# Editing a nanobody against a PhiH1 repressor-like protein

The target was a PhiH1 repressor-like protein from Halobacteria, and the sequence used may represent just one domain.

Target sequence: MRLSGDFMVICDERILEYLSENETGTPKQMEDSGLVRFSRSYITQRAKVLLNHGMLRHLGNGVYTLSEEGQQYLDGELDAATLEPKEE

Starting nanobody: QVQLVESGGGLVQAGGSLRLSCAASGFTVSTYLNNWFRRAPGKEREFVAAIGRKGGRTFYTDSVQGRFTISRDHAKNTVSLQMNSLRPEDTAVYYCAAFQVGRPRGFDYWGQGTRVTVSA

The two are predicted to dock like this:
Amino acid sequence: MRLSGDFMVICDERILEYLSENETGTPKQMEDSGLVRFSRSYITQRAKVLLNHGMLRHLGNGVYTLSEEGQQYLDGELDAATLEPKEE
Amino acid sequence: QVQLVESGGGLVQAGGSLRLSCAASGFTVSTYLNNWFRRAPGKEREFVAAIGRKGGRTFYTDSVQGRFTISRDHAKNTVSLQMNSLRPEDTAVYYCAAFQVGRPRGFDYWGQGTRVTVSA
């Protein structure tokens, strides 16, 4: 069972699932895949939120991959409510 | 002792090819997301290519798509970057990196870099 945090929305789940299957991706690739059914700009916005909560890593040039915490969340082994956004 | 060591850099004419190699010791490359990055003089480091753990899926930045190929040799525990149709703007120090994805938590490893110079 996944334990979501209050910051999370359905797009976040689709992003995490995409990256678990594909290992890396850009918002453009996620949009084009048909697997993350939101606009590219919205996917970009949510990826940054997930990054700020430590669930993704940013490799550069809009390329993301899962962090350890992101994978643990998908596996039901992390309560995302315990994650705090990065300090400014 | 964990180490990534790049090799294969050098001077090449535009239109030419080079093959970079990244040898890992102290860990198995196939259990990590393997990457190449580059840093051109006066510019920030940028992502070039990645090869994933599962199925060996590859990803490239737009500017090298179709010209560069990342690959992995499990027997030699190496990751390679075949660079074809080189252009002067590909001139940079190229770094290999191994990133922990998912589990278990571990460290990111970086090589020290190999210089590629592409002359007009």
């Amino acid at each position: 069972m996944r334990l979501s945090g209050d910051f999370m929305v359905i797009c976040d789940e689709r992003i995490l699932e995409y990256l678990s299957e594909n290992e890396t991706g850009t918002p453009k690739q996620m949009e084009d895949s048909g697997l993350v059914r939101f606009s590219r700009s919205y996917i970009t916005q949510r990826a940054k939120v997930l990054l700020n909560h430590g669930m993704l890593r940013h490799l550069g040039n809009g390329v993301y991959t899962l962090s350890e915490e992101g994978q643990q969340y998908l596996d039901g082994e992390l309560d995302a409510a315990t994650l705090e956004p990065k300090e400014e | 002792q964990v180490q990534l060591v790049e090799s294969g850099g050098g001077l090449v004419q535009a239109g030419g090819s080079l093959r970079l190699s990244c040898a890992a010791s102290g860990f198995t490359v196939s259990t990590y997301l393997n990457n190449w990055f580059r840093r051109a003089p006066g510019k920030e480091r940028e992502f070039v290519a990645a090869i994933g753990r599962k199925g060996g899926r590859t990803f490239y930045t737009d500017s090298v798509q179709g010209r560069f190929t990342i690959s992995r040799d499990h027997a030699k525990n190496t990751v390679s970057l075949q660079m074809n149709s080189l252009r002067p703007e590909d001139t940079a120090v190229y770094y290999c990196a191994a990133f922990q994805v998912g589990r278990p938590r571990g460290f990111d490893y970086w090589g020290q870099g190999t210089r590629v110079t592409v002359s007009a």

The site on the target combined hydrophobic strand residues, L59 and V63, with a polar loop around E23 and T24. It also included the positively charged R57, a strand segment at L66, and helix residues E68 and Q71. Numbering is sequential along each chain, with no antibody scheme.

In the starting nanobody, framework residues F37 and F47 joined F99 of CDR3, the third variable loop, against target L59. Binder R53 formed a salt bridge with target E23, and binder D108 formed another with target R57.

A script chose the replacements and applied each trial to the running best. All structures and binding effects described here were computed, and none was measured.

## Trial 1: F59L, F99K and G102H

Combining F59L in CDR2 with F99K and G102H in CDR3 lowered predicted affinity. Binder F59 had rested against target Q29, and F99 against target L59, while G102 grazed the target around L66. The variant could not be placed reliably, leaving no new contacts to explain the loss.

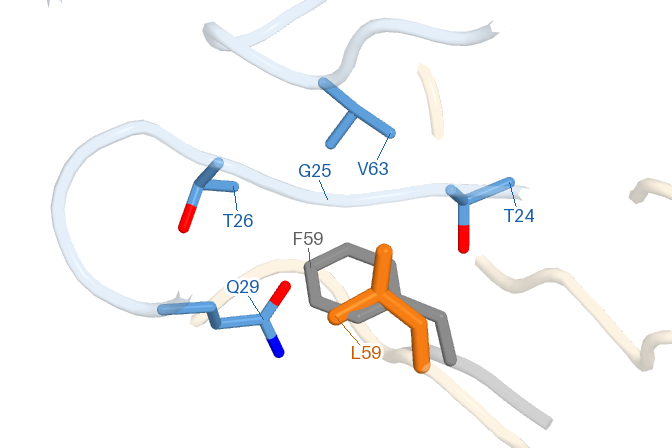
Binder F59L near target T24, Q29 and V63, with the old side chain in gray, the new one in orange and target residues in blue. Each close-up shows one of several predicted models, with close polar atoms joined by dashes; a bond that most other predictions lack is treated as absent in the text.

## Trial 2: R103N

R103N, in CDR3, was inferior to the starting design by the score. The arginine had formed salt bridges with target D75 and E77, which neutral asparagine cannot make. Losing the charge may have mattered, but without a dependable model of the complex the cause remained uncertain.

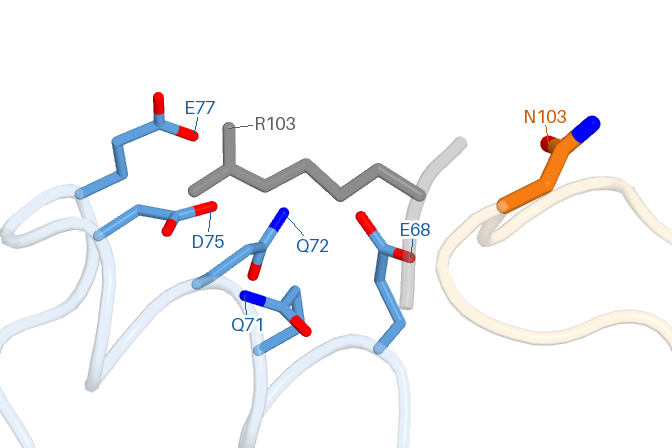
Binder R103N beside target Q72, D75 and E77.

## Trial 3: L33R, F59L and V101F

With L33R, F59L and V101F, one in each variable loop, predicted affinity was lower. Binder L33 had leaned on target T24 and T65, F59 had met target Q29, and V101 had skimmed target T65 and L66. No trustworthy binding arrangement emerged, and the starting design remained the running best.

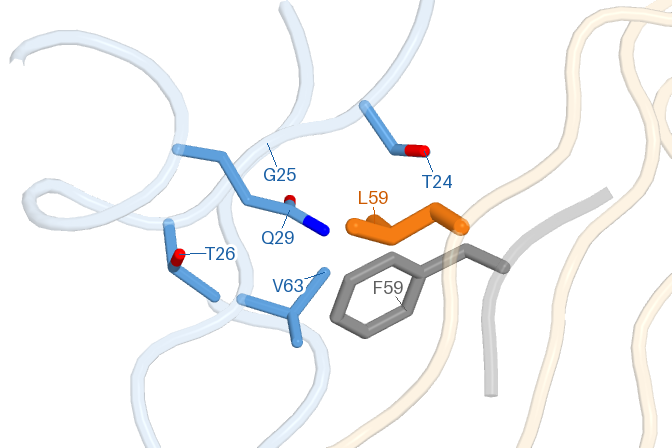
Binder F59L with target T24, G25, Q29 and V63.

## Trial 4: G52A

G52A, in CDR2, gave much higher predicted affinity and became the running best. Glycine had only brushed target E23, and alanine made similarly light contact with E23 and T24.

The larger changes lay elsewhere. Binder F47 gained contact with target G60, and binder Y60 and D62 formed hydrogen bonds to target N61. Binder R57 lost its hydrogen bond to target N22, and binder R103 lost its salt bridges. Alanine restricts a backbone more than glycine does, so it may have settled CDR2 into a better-fitting shape.

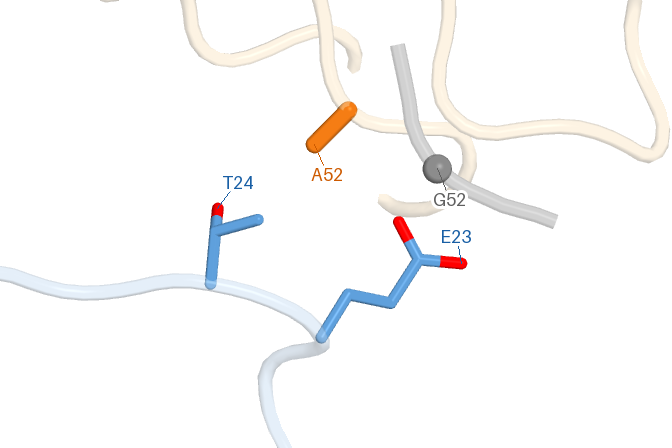
Binder G52A next to target E23 and T24.

## Trial 5: F59L and F99I

The pair F59L and F99I was superior by the score, and both were carried forward. At binder position 59, leucine kept the contacts that phenylalanine now made with target T24, Q29 and V63, but lost G25. Binder I99 only grazed target R57 and L59, where the ring had packed.

Meanwhile, binder F37 settled against target L59 and binder A52 against target E23, and binder F47 took over hydrogen bonding to target N61. Smaller side chains perhaps let their neighbours sit closer, though neither replacement could be credited alone.

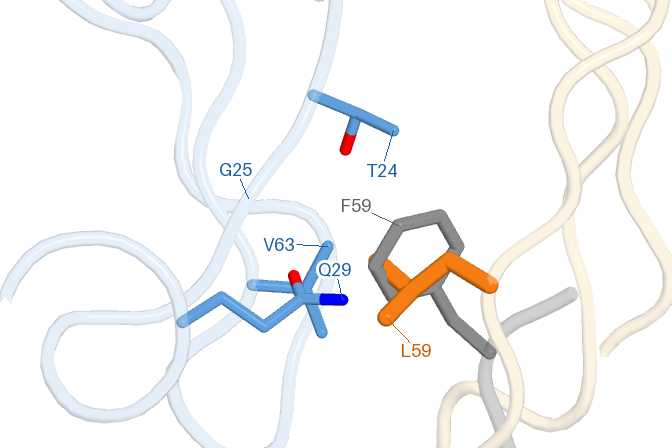
Binder F59L among target T24, G25, Q29 and V63.

## Trial 6: L59F and Q100E

Predicted affinity was much lower with binder L59F and Q100E. The restored phenylalanine retained target T24 but missed Q29 and V63. In CDR3, E100 lacked the backbone hydrogen bond that Q100 had made to target R57. A bond between the backbones of binder G102 and target L66 also disappeared, suggesting a disturbance beyond the replaced residues.

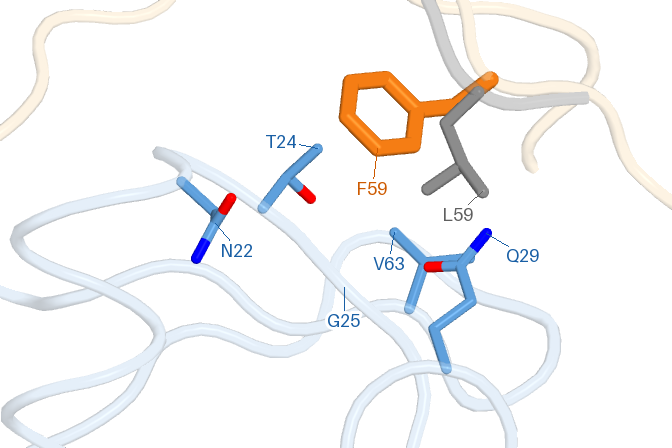
Binder L59F near target T24, Q29 and V63.

## Trial 7: I99N

The CDR3 replacement I99N proved inferior by the score. Isoleucine had lightly touched target R57 and L59, whereas asparagine reached only R57. A polar amide was probably a poor partner for the target's leucine.

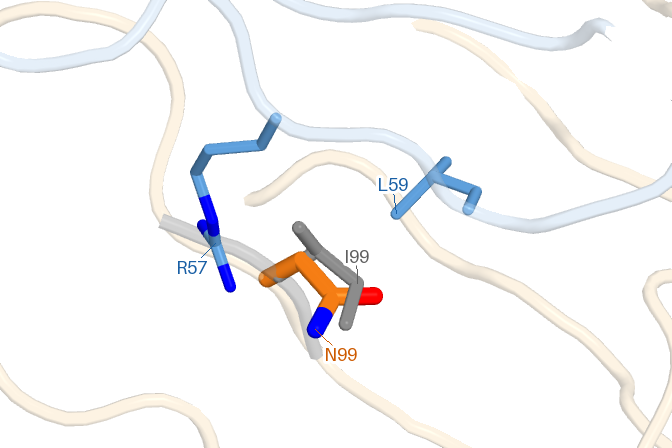
Binder I99N with target R57 and L59.

## Trial 8: D108S

D108S, near the end of CDR3, lowered predicted affinity. Aspartate had formed a salt bridge with target R57, while the short, uncharged serine found no lasting contact. Losing that charge pair was the likely cause.

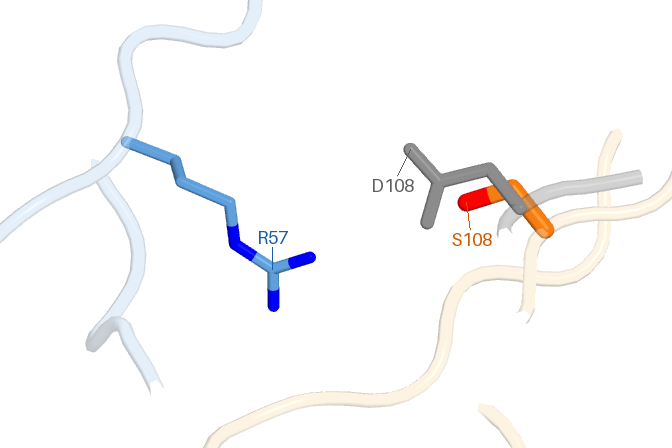
Binder D108S and target R57.

## Trial 9: G55R, G106D and F107L

Together, G55R in CDR2 and G106D and F107L in CDR3 gave higher predicted affinity, making this the running best. None of these positions held a steady target contact before or after.

Elsewhere, binder I99, V101 and P104 gained packing against target L59, E23 and E68, respectively. Binder Q100 lost its hydrogen bond to target R57, and binder R103 left target Q71 and Q72. An indirect change in loop shape was plausible, but the individual contributions could not be separated.

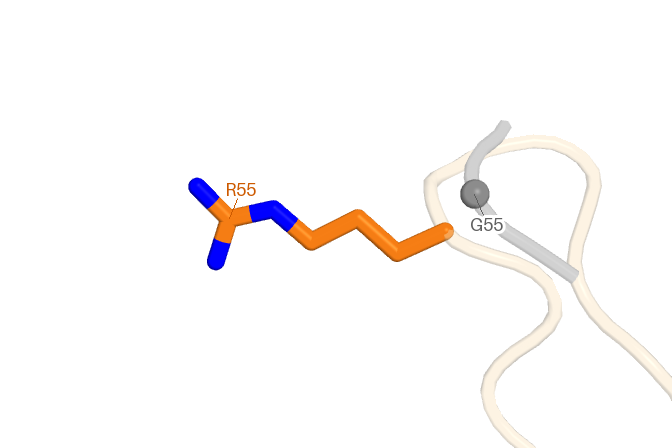
Binder G55R, with no target residue near enough to be drawn.

## Trial 10: G102W

By the score, G102W in CDR3 was far inferior. Glycine had made a backbone-to-backbone hydrogen bond with target L66. Tryptophan lay against target S20 and Q71 but lost that bond. Having no side chain probably allowed glycine a close approach that the bulky ring prevented.

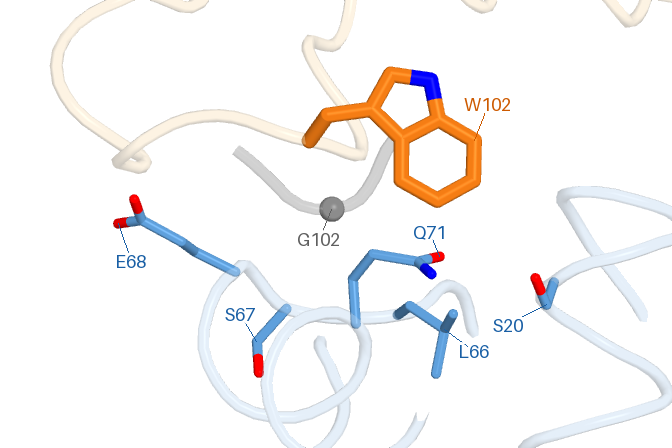
Binder G102W near target S20, L66 and Q71.

## Trial 11: I99W

I99W left predicted affinity much lower. Tryptophan kept isoleucine's contact with target L59 and added target R57, yet binder F47 lost its backbone hydrogen bond to target N61. Alongside the asparagine result, this suggested a position suited to a hydrophobic side chain of moderate size.

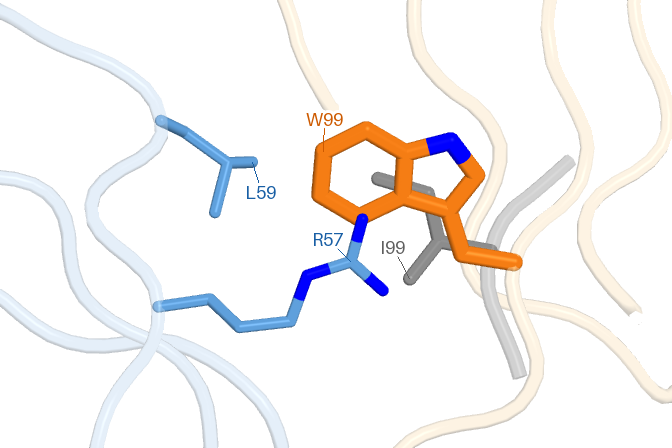
Binder I99W beside target R57 and L59.

## Trial 12: P104L

The design carrying P104L in CDR3 was inferior by the score. Both proline and leucine rested against target E68, so the contacts did not explain the difference. Proline's rigid ring may have helped hold the loop's shape.

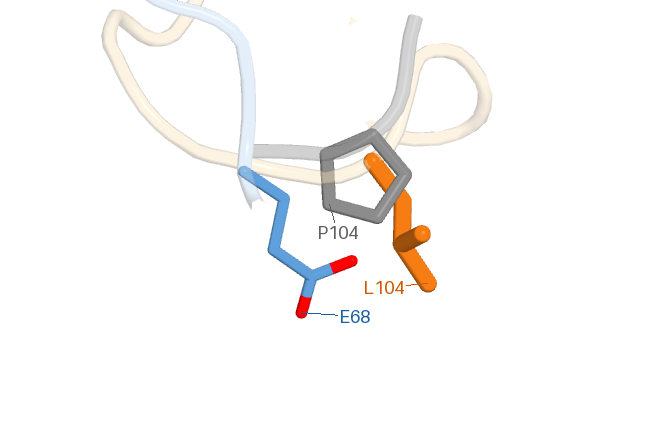
Binder P104L next to target E68.

## Trial 13: R53K, G102L and D108Q

R53K, G102L and D108Q together produced much lower predicted affinity. Binder R53 and D108 had formed salt bridges with target E23 and R57, respectively, and G102 had bonded to the backbone of target L66. The variant's position on the target was too uncertain to show which interactions, if any, survived.

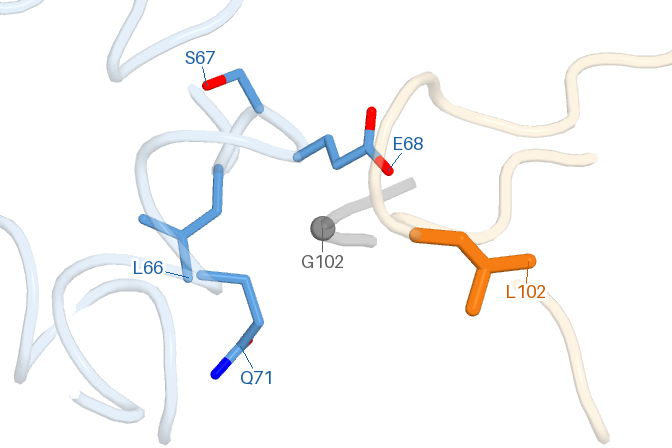
Binder G102L near target L66, S67, E68 and Q71, with the variant laid onto the earlier design's pose.

## Trial 14: N35E

N35E, in CDR1, came out inferior by the score. Glutamate pressed against target L59, which asparagine had only skimmed. Binder R57 gained contact with target N22, while binder V101 lost target E23. Placing a charge against a hydrophobic residue may have cost more than the added packing returned.

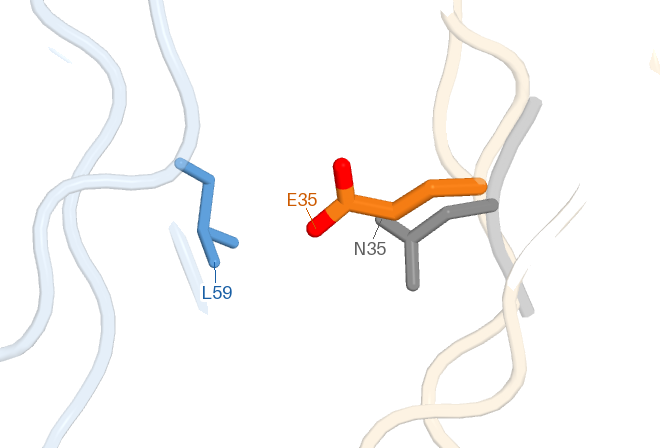
Binder N35E beside target L59.

## Trial 15: A52G, L59F and I99F

Restoring starting residues through A52G, L59F and I99F made predicted affinity much lower. Both rings touched more of the target: F59 added T24 and Q29 to V63, and F99 added R57 to L59. However, binder G52 scarcely reached target E23, and binder F47 lost its hydrogen bond to target N61. Broader aromatic contact apparently did not ensure a better overall fit.

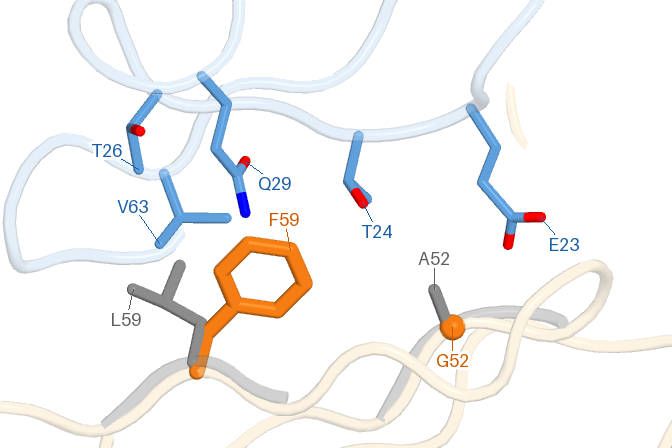
Binder L59F and A52G near target E23, T24, Q29 and V63, with the old binder laid onto the new pose.

## Trial 16: D108F

D108F was far inferior to the running best by the score. Phenylalanine gave up the salt bridge with target R57 and made no stable contact of its own, although binder R103 gained a backbone hydrogen bond to that arginine. As with serine, the missing charge probably mattered, and the ring's bulk may have added to the cost.

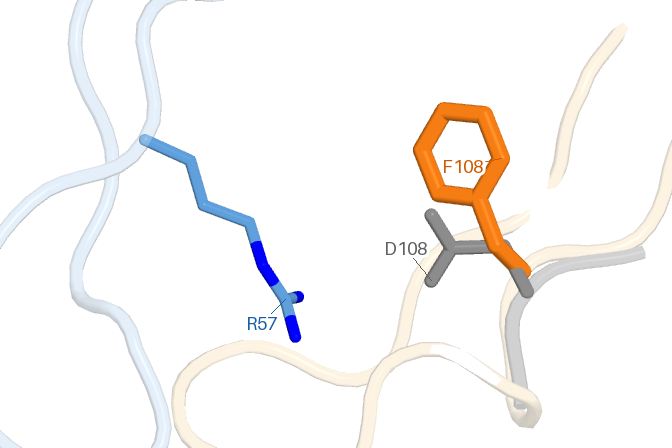
Binder D108F with target R57.

## Trial 17: A52S and G102Q

After A52S and G102Q, predicted affinity was much lower. Serine preserved alanine's contact with target E23. Glutamine packed against target Q71 and hydrogen-bonded to it, but the backbone bond to target L66 vanished, as did binder V101's contact with target E23. The resemblance to G102W pointed toward position 102, without ruling out a cost from serine.

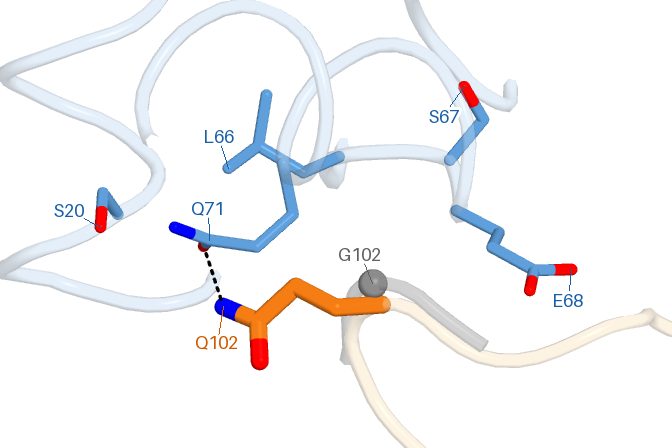
Binder G102Q near target L66, E68 and Q71.

## Trial 18: R53F and I99V

R53F with I99V was inferior by the score. Binder F53 kept the packing and backbone hydrogen bond with target E23 but could not form the salt bridge. The shorter V99 lost target L59 and only brushed target R57. Either loss could have mattered, despite new contacts from binder K54 to target S20 and binder V101 to target L66.

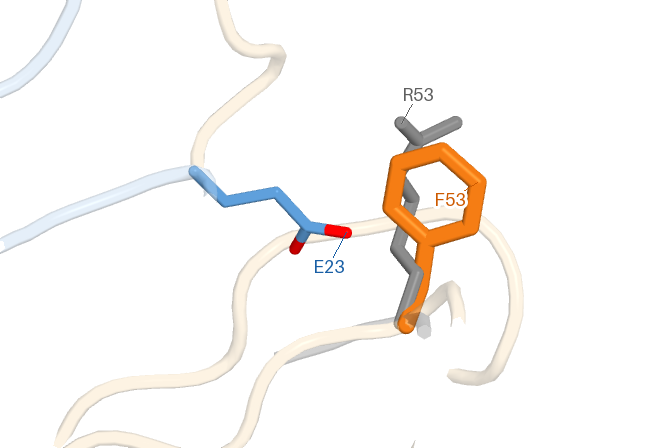
Binder R53F beside target E23.

## Trial 19: A52N, L59Q and P104D

The combination of A52N, L59Q and P104D lowered predicted affinity. Binder N52 and Q59 kept the existing packing and added hydrogen bonds to target N22 and Q29, respectively. Binder D104 made a backbone hydrogen bond to target E68 but brought like charges together. That repulsion may have outweighed the new bonds, as may the loss of binder F47's bond to target N61 and binder I99's contact with target L59.

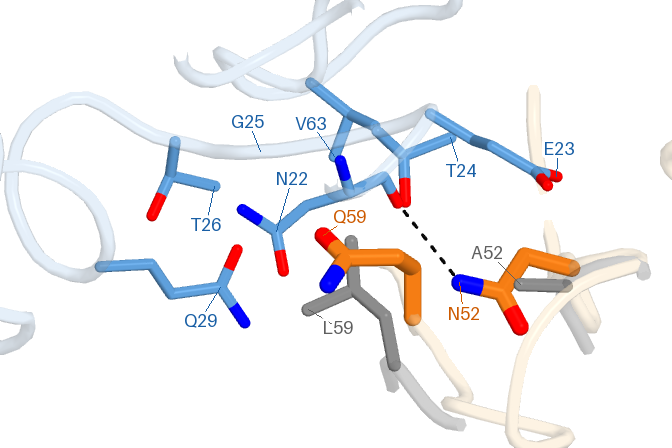
Binder L59Q and A52N with target N22, E23, Q29 and V63.

## The final design

The overall best came from trial 9 and carried G52A, G55R, F59L, F99I, G106D and F107L. Its predicted affinity was much higher than the starting design's, and its interface was modelled with moderate confidence.

Final sequence: QVQLVESGGGLVQAGGSLRLSCAASGFTVSTYLNNWFRRAPGKEREFVAAIARKRGRTLYTDSVQGRFTISRDHAKNTVSLQMNSLRPEDTAVYYCAAIQVGRPRDLDYWGQGTRVTVSA

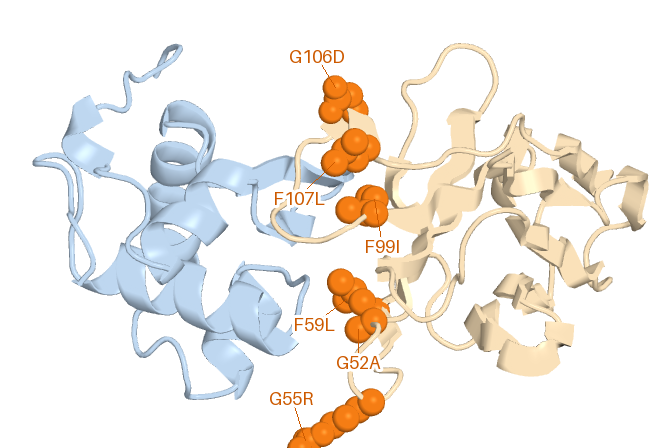
The whole final complex, with the target in pale blue, the binder in pale orange and side chains that differ from the start as orange spheres.

## What this target wants from a binder

The predictions favored hydrophobic cover for target L59 and V63, supplied by binder F37, F47, L59 and I99. At position 99, isoleucine outperformed both polar asparagine and bulky tryptophan. The case for leucine at binder position 59 rested only on combined replacements.

Around that patch, they favored alanine at binder position 52 and arginine at 53 facing target E23, and aspartate at 108 paired with target R57. CDR3 did best with glycine at 102, bonded to the backbone of target L66, and proline at 104 against target E68. Binder R55, D106 and L107 helped as a group without steady contacts of their own.

The predictions argued against large side chains at binder position 102, removing the charge at 108, and placing polar or charged groups against target L59. Less directly, they discouraged an acid beside target E68. Extra side-chain contact repeatedly failed to raise predicted affinity when it came with the loss of a backbone hydrogen bond to target N61 or L66.